Substitutions in a nanobody against a nuclear transport factor 2 family protein

The site on this nuclear transport factor 2 family protein from Alphaproteobacteria combines a helix, a short strand and neighboring loops, with polar and charged groups scattered among small nonpolar patches. A binder has to cover those patches while making up for the water it strips from the polar groups. All structures and binding outcomes here were computed predictions, and none was measured.

Target sequence: MTTADLAERFLRALETRDVEQIIPLWNDNGVMEFPYVPEGSPSRFEGVDAIRTTLASAFVQRTMMSFFDVTSYQAVDPNFAFVEFKGDMTLQSGAPYNNTYIAKVEARDGKLIHFKEFFNPLVDLAAGNPREAENQ

Starting nanobody sequence: EVQLVESGGGVVQPGGSLRLSCAASGSISSIWVMAWYRQAPGKQRELVALITNQDLTDSADSVKGRFTISRVNAKDTVYLQMNSLRPEDTALYYCYMQNLRRGTVRTYWGQGTLVTVSS

A model of the two together, with the target as the first chain:
């Protein structure tokens, strides 16, 4: 199974919105990172417990979550791949949240060790910035 | 260093109830999510329930309908109301919080409070 195949499997697991189907794809020391997150929002989650809690929090904020137009690019280094994809999601308010993504994916021992996701932050801001951390 | 402190654990018979509490020993600003984890002997730690900074909640299927997570507004305090307790709920229960501080996600763990459900 290539790193590109692992990345696509991760995207399909995310669509279940069930963290217990997702976490087995991750190394315990995995990192999920979002370099384009708007200022004041969290950009990096280290370790499988942080990833689990963050994903579960994201899932409770959505009633539907799917990905489409998934295109994977396996790097010469077998531990790396890139994936482009689009999201089709519905927030708890009923509003759509439809972003466009590219991610750099690193695998180790057949599991995710780093998932660096680039999304359009203007879409986040238009949707009320669903990634904003609590300020009090 | 800020520590999370759990309380409310104990020994209870099946069908009983307990309420766990968790508070920080100091101030934690910008809390993103609060949660309870548990770890039974010989098992991996599992997420039991979470509450977001907008009071949305979720819980593991194994406790849905029996456990309720809540928090005090604008406070670093989280509760877990545990009803209809079963022997399989026996575990060490950990409080967990995430905040954002100067662009960095910080995670906080309690030391755990023991819940024993004995038949």
């Amino acid at each position: 199974m290539t790193t590109a195949d692992l990345a696509e499997r991760f995207l399909r697991a995310l669509e279940t919105r069930d963290v217990e189907q997702i976490i087995p794809l991750w190394n315990d020391n995995g990192v999920m990172e979002f370099p384009y997150v708007p200022e004041g929002s969290p950009s990096r989650f280290e370790g499988v417990d942080a990833i689990r809690t963050t994903l579960a929090s994201a899932f409770v904020q959505r009633t539907m979550m799917s990905f489409f137009d998934v295109t994977s690019y396996q790097a010469v280094d077998p531990n790396f791949a890139f994936v482009e994809f689009k999201g089709d999601m519905t927030l708890q308010s009923g509003a759509p949240y439809n972003n466009t993504y590219i991610a750099k994916v690193e695998a180790r021992d057949g599991k995710l060790i780093h998932f660096k996701e680039f999304f359009n932050p203007l879409v986040d801001l238009a949707a009320g910035n669903p990634r904003e951390a609590e300020n009090q | 260093e800020v520590q999370l402190v759990e309380s409310g654990g104990g020994v209870v018979q099946p069908g009983g109830s307990l309420r766990l509490s968790c508070a920080a020993s100091g101030s934690i600003s910008s809390i993103w999510v609060m949660a309870w984890y548990r770890q039974a002997p010989g098992k991996q730690r599992e997420l039991v329930a979470l509450i977001t900074n907008q009071d949305l909640t979720d819980s593991a299927d194994s406790v849905k309908g029996r456990f309720t997570i809540s928090r005090v507004n604008a406070k670093d305090t989280v509760y877990l109301q545990m009803n209809s307790l079963r022997p399989e709920d026996t575990a060490l229960y950990y409080c967990y919080m995430q905040n954002l501080r100067r662009g960095t996600v910080r995670t906080y763990w309690g030391q755990g409070t023991l819940v024993t459900v004995s038949s």

Numbering is sequential along each chain and follows no antibody scheme. At the start, binder V33, Y37, L50 and Y96 lay against the target helix, while binder W32 and L100 met target loop residues P42 and A133. Each round changed the binder and was compared with the best design so far.

In round 1, the predicted effect of W32K and L100I was to leave binding as it was. Both positions kept target P42 and lost A133, and the lysine also reached target F45. Its carbon chain may have replaced some of the tryptophan surface. The starting design was kept.

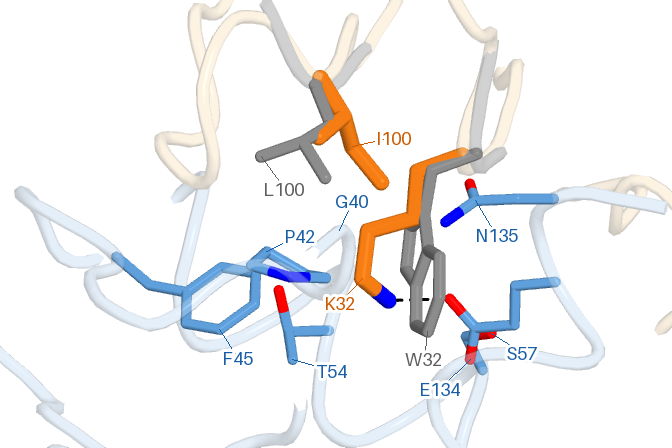
W32K and L100I near target G40, P42 and F45, with old side chains gray, new ones orange and target residues blue. Dashes in these pictures mark polar contacts in a single prediction; the text counts only contacts that most of the models share.

In round 2, I31F and Y96F left an about equally good binder in the model and were set aside. Binder position 31 lost a marginal contact with target E134. Binder F96 still lay against target T53 and added D49, suggesting that the tyrosine hydroxyl was dispensable.

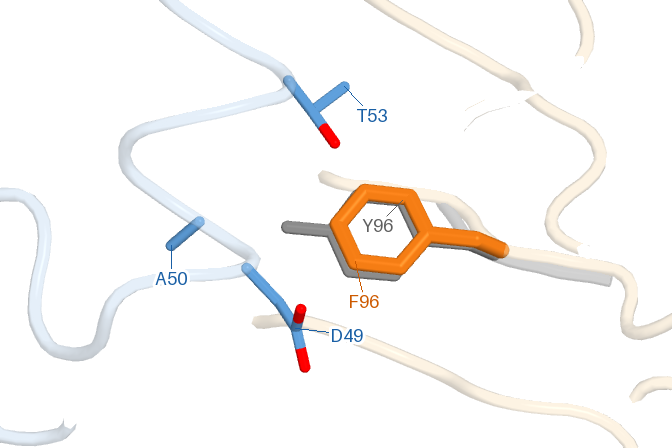
Y96F beside target D49, A50 and T53.

When the binder took on S30N and L50T in round 3, the result was a large loss of predicted binding. Binder position 30 was peripheral before and after. The leucine had covered target A56 and S57, whereas the shorter, more polar threonine only grazed T53 and A56. Lost nonpolar coverage was a plausible cause, though it was not isolated.

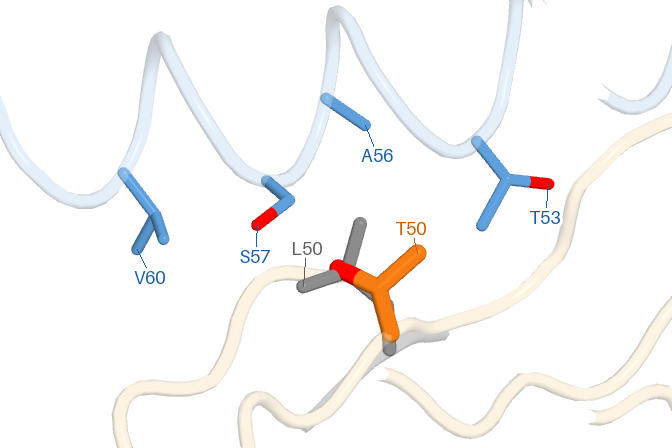
L50T facing target T53, A56, S57 and V60.

In round 4, S29A and S30Q did not appreciably alter computed affinity and were not retained. Binder position 29 had no stable contact in either form, and position 30 merely went from brushing target A133 and E134 to brushing Q136.

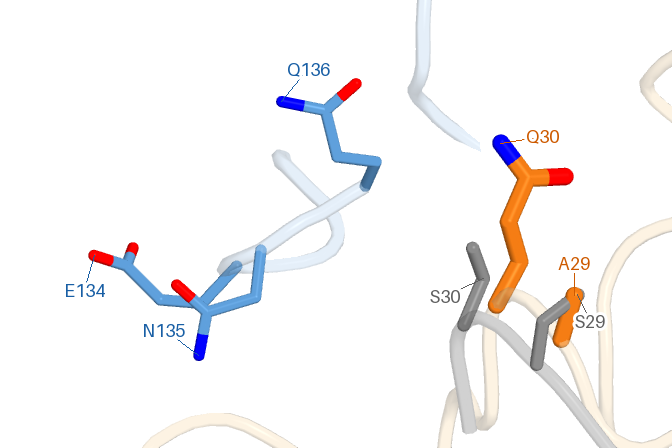
S29A and S30Q near target E134, N135 and Q136.

The reading of L50W and L56V in round 5 was a large predicted loss in affinity. Tryptophan kept target A56 and S57 and added V60, but valine scarcely reached target V60 and Q61, which leucine had covered. Binder Y96 gained hydrogen bonds, while binder L100 lost target G40 and S41. The bulky ring may have shifted the fit, or the shortened side chain may have been responsible.

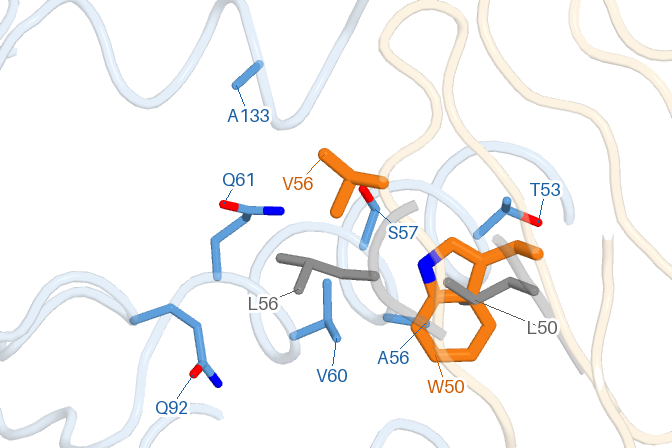
L50W and L56V with target A56, S57, V60 and Q61.

What V33Y and T52N did in round 6 was sharply reduce predicted binding. The original residues had rested on target T53 and S57, respectively. The variant could not be placed reliably on the target, so no new contacts were available to explain the loss.

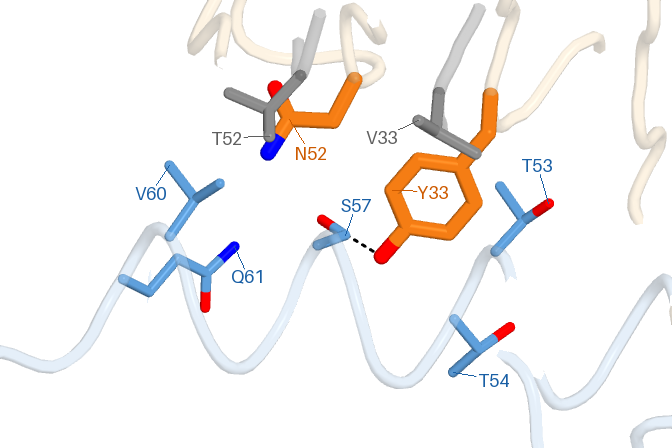
V33Y and T52N with target T53, T54 and S57.

In round 7, W32Y and T52N left the nanobody a stronger predicted binder, and this became the best design so far. Tyrosine kept target P42 and A133 and added F45, while asparagine turned a simple contact with target S57 into a hydrogen bond. Either could have helped. Because T52N appeared here too, V33Y was the likelier cause of the preceding loss.

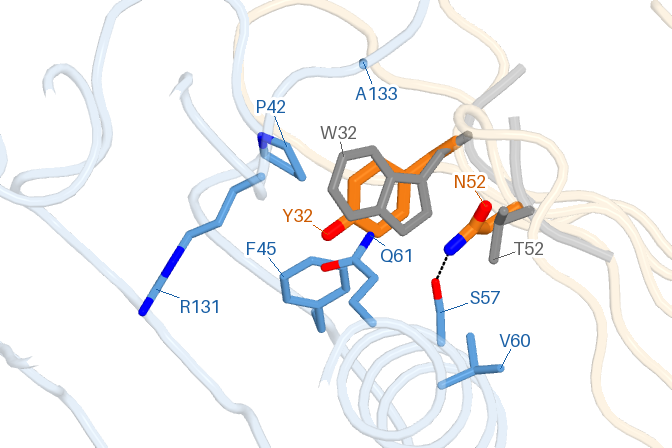
W32Y and T52N with target P42, F45, S57 and A133.

Adding V33I and T107Q in round 8 resulted in improved modelled binding, and both were carried forward. Isoleucine, one carbon larger than valine, kept target T53 and extended to S57. Threonine had only skimmed target A50, whereas the longer glutamine lay against it and hydrogen-bonded to the backbone of target E46 and A50. Added reach may have helped at either position.

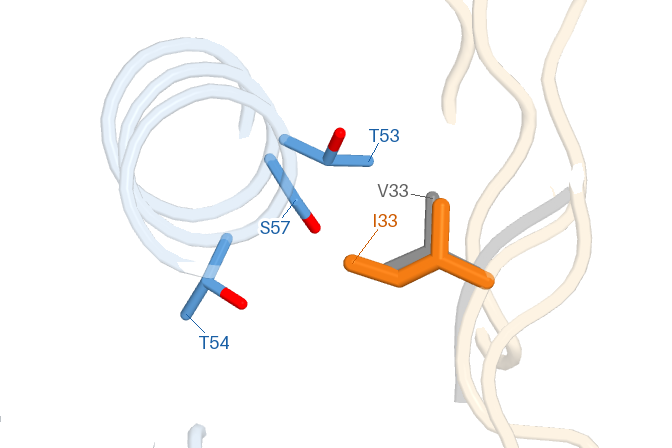
V33I beside target T53, T54 and S57.

In round 9, N53K and Q107R decreased predicted affinity and were dropped. Lysine traded a hydrogen bond to the backbone of target E132 for contact with E134. Arginine kept the bond to target E46, but both it and binder Q98 lacked the earlier bonds to the target A50 backbone. Positive charge near acidic residues apparently did not compensate.

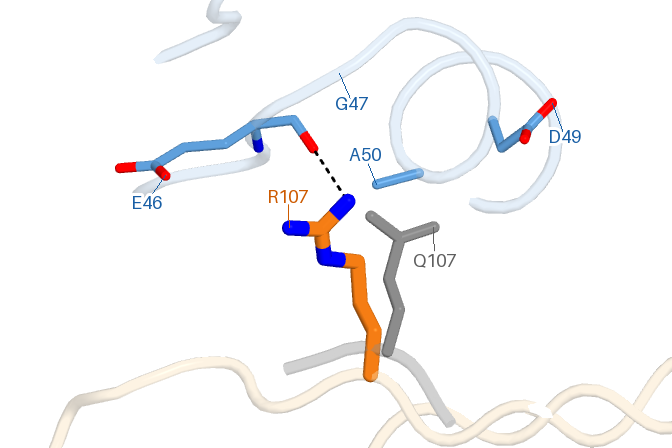
Q107R near target E46, G47, D49 and A50.

For Y32R and D58Y in round 10, the prediction was a gain in affinity, making this the best design so far. Arginine kept target P42, gave up F45 and A133, hydrogen-bonded to the backbone of R131 and E132, and formed a salt bridge with E132. The new tyrosine met target A56 where aspartate had met V60. Binder N52 gained a hydrogen bond to target E132, while binder N53 and Q98 lost bonds to the target backbone. Both polar pairing with the loop and nonpolar coverage of the helix could have contributed.

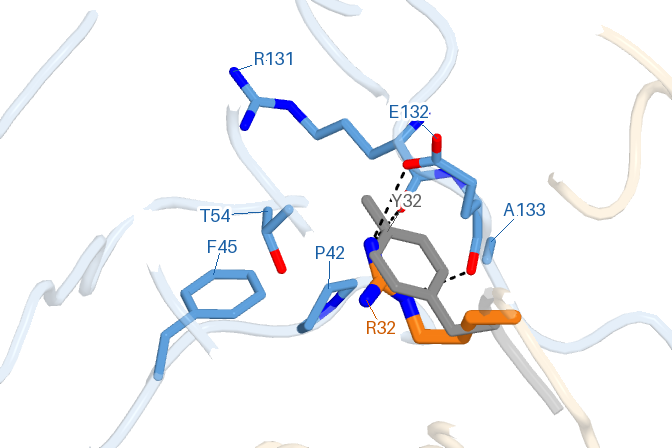
Y32R with target P42, F45, R131 and E132.

The net effect of N52L and L100G in round 11 was to leave modelled binding about where it was, and neither was kept. Leucine replaced hydrogen bonds to target S57 and E132 with packing against S57 and Q61. Glycine lost target S41 and E134 and hardly reached P42. Binder R32 gained target F45 but lost its salt bridge. The contacts did not readily explain this tolerance.

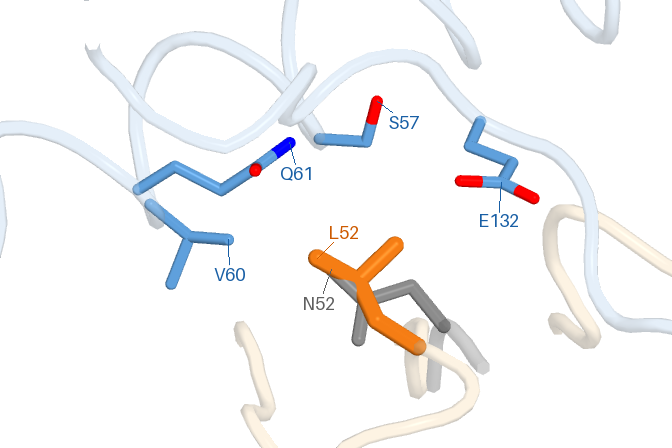
N52L among target S57, V60, Q61 and E132.

In round 12, S30P and G103A gave a comparable predicted binder and were not adopted. Proline lost target E134, which binder I31 picked up. Alanine preserved the hydrogen bonds to target S43 and R44, consistent with their being made by the binder's main chain. The salt bridge from binder R32 again disappeared without evident cost.

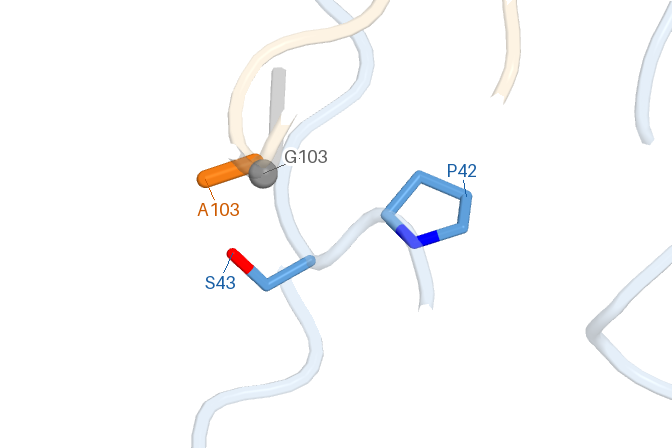
G103A beside target P42 and S43.

With I33V and Y58N in round 13, the result was a loss of predicted binding. Valine retained target T53 but no longer reached S57. Asparagine exchanged ring contact with target A56 for a hydrogen bond to its backbone and contact with V60. Binder L50 also lost target T53, and binder N52 its bond to target S57, suggesting a looser fit along the helix.

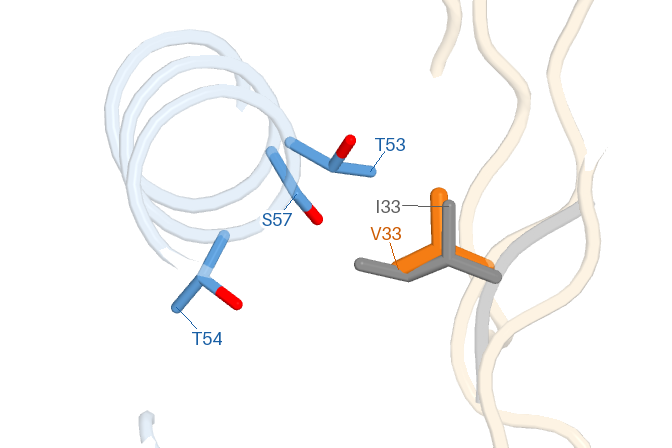
I33V beside target T53, T54 and S57.

In round 14, N53D and T104N made little difference to computed affinity and were set aside. Aspartate left target E132 and only brushed A133 and E134, while binder position 104 loosened its contact with target R44. Binder N52 lost its bond to target E132. These contacts appeared to contribute little.

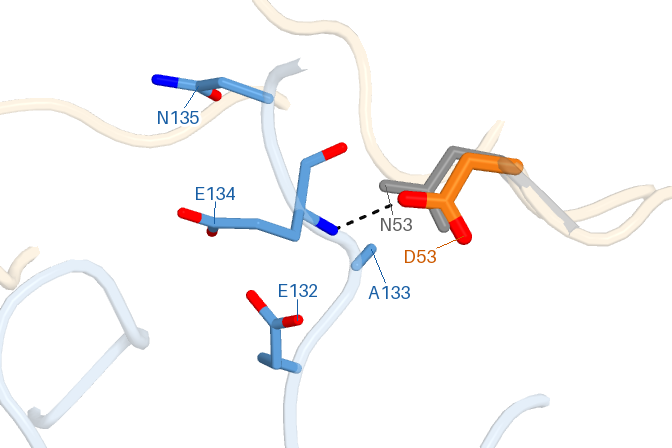
N53D near target E132, A133, E134 and N135.

The assessment of I33F and Y58R in round 15 was a large loss in predicted affinity. Phenylalanine added target T54 to T53 and S57, and arginine kept target A56 while adding V60 and a hydrogen bond to the R17 backbone. However, binder Y37 and N52 lost their hydrogen bonds to target T53 and S57, and binder L56 lost target Q61. As with V33Y, a ring may have crowded the helix, although the arginine could not be ruled out.

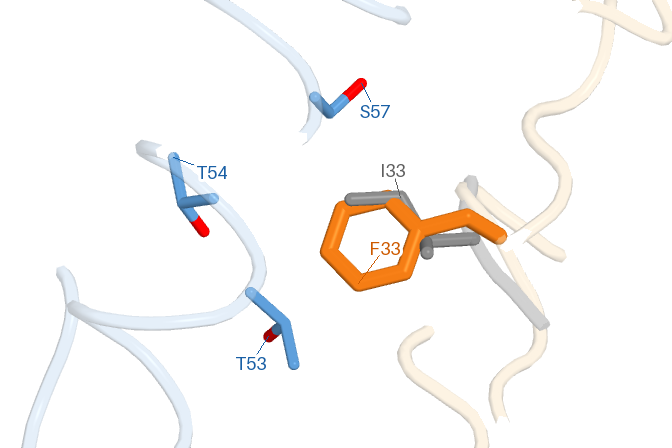
I33F beside target T53, T54 and S57.

In round 16, S30N and L100I essentially left predicted binding as it was and were not retained. Asparagine met target E134 as serine had. Isoleucine kept target P42 and exchanged S41 and E134 for A133, in keeping with the earlier tolerance at this position.

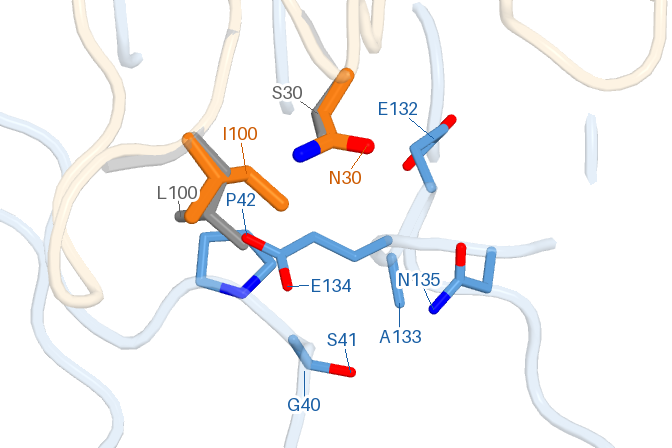
L100I and S30N with target S41, P42, A133 and E134.

In round 17, N53R and Y58F left an about equally good binder in the model, and the best design so far stood. Arginine stayed against target E132 and added hydrogen bonds to the backbone of E132 and A133. Phenylalanine covered target A56 as tyrosine had, suggesting that the hydroxyl was unnecessary.

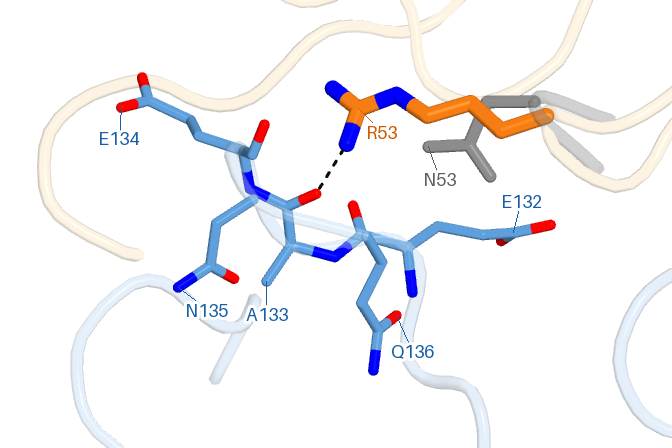
N53R near target E132, A133 and E134.

The best design overall came from round 10 and differed from the start by W32R, V33I, T52N, D58Y and T107Q. Its predicted binding was far better than that of the starting nanobody, and its interface was modelled with confidence.

Final sequence: EVQLVESGGGVVQPGGSLRLSCAASGSISSIRIMAWYRQAPGKQRELVALINNQDLTYSADSVKGRFTISRVNAKDTVYLQMNSLRPEDTALYYCYMQNLRRGTVRQYWGQGTLVTVSS

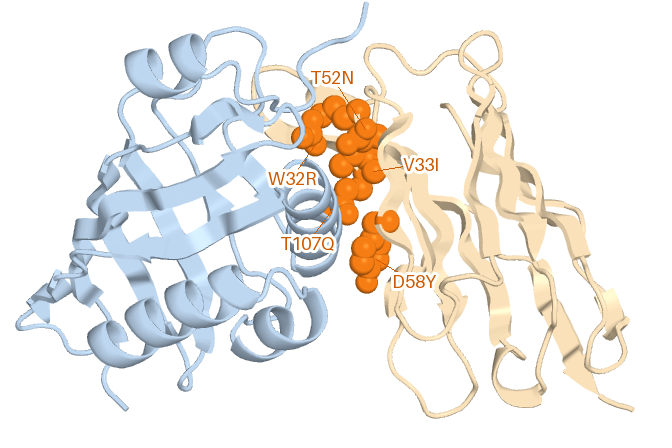
The final complex, with the target pale blue, the binder pale orange and side chains that differ from the start as orange spheres.

Overall, the predictions favored close coverage of the target helix from T53 to Q61 by medium-sized aliphatic side chains, namely binder I33, L50 and L56, with an aromatic ring at binder position 58 over target A56. On either side, they favored binder R32 reaching target R131 and E132, and binder Q107 bonding to the backbone of target E46 and A50. Binder N52 suited target S57, though leucine was tolerated. Because substitutions came in pairs, these assignments remained inferences. Binder Y37, R45, Q98, V105 and W109 also formed part of the interface but were never varied.

Binder positions 29, 30, 31 and 100 accepted changes with little predicted effect, and extra contacts alone did not ensure a gain. The predictions argued against aromatic rings at binder position 33, threonine or tryptophan at 50 and, less certainly, a shorter side chain at 56, asparagine or arginine at 58, and arginine at 107.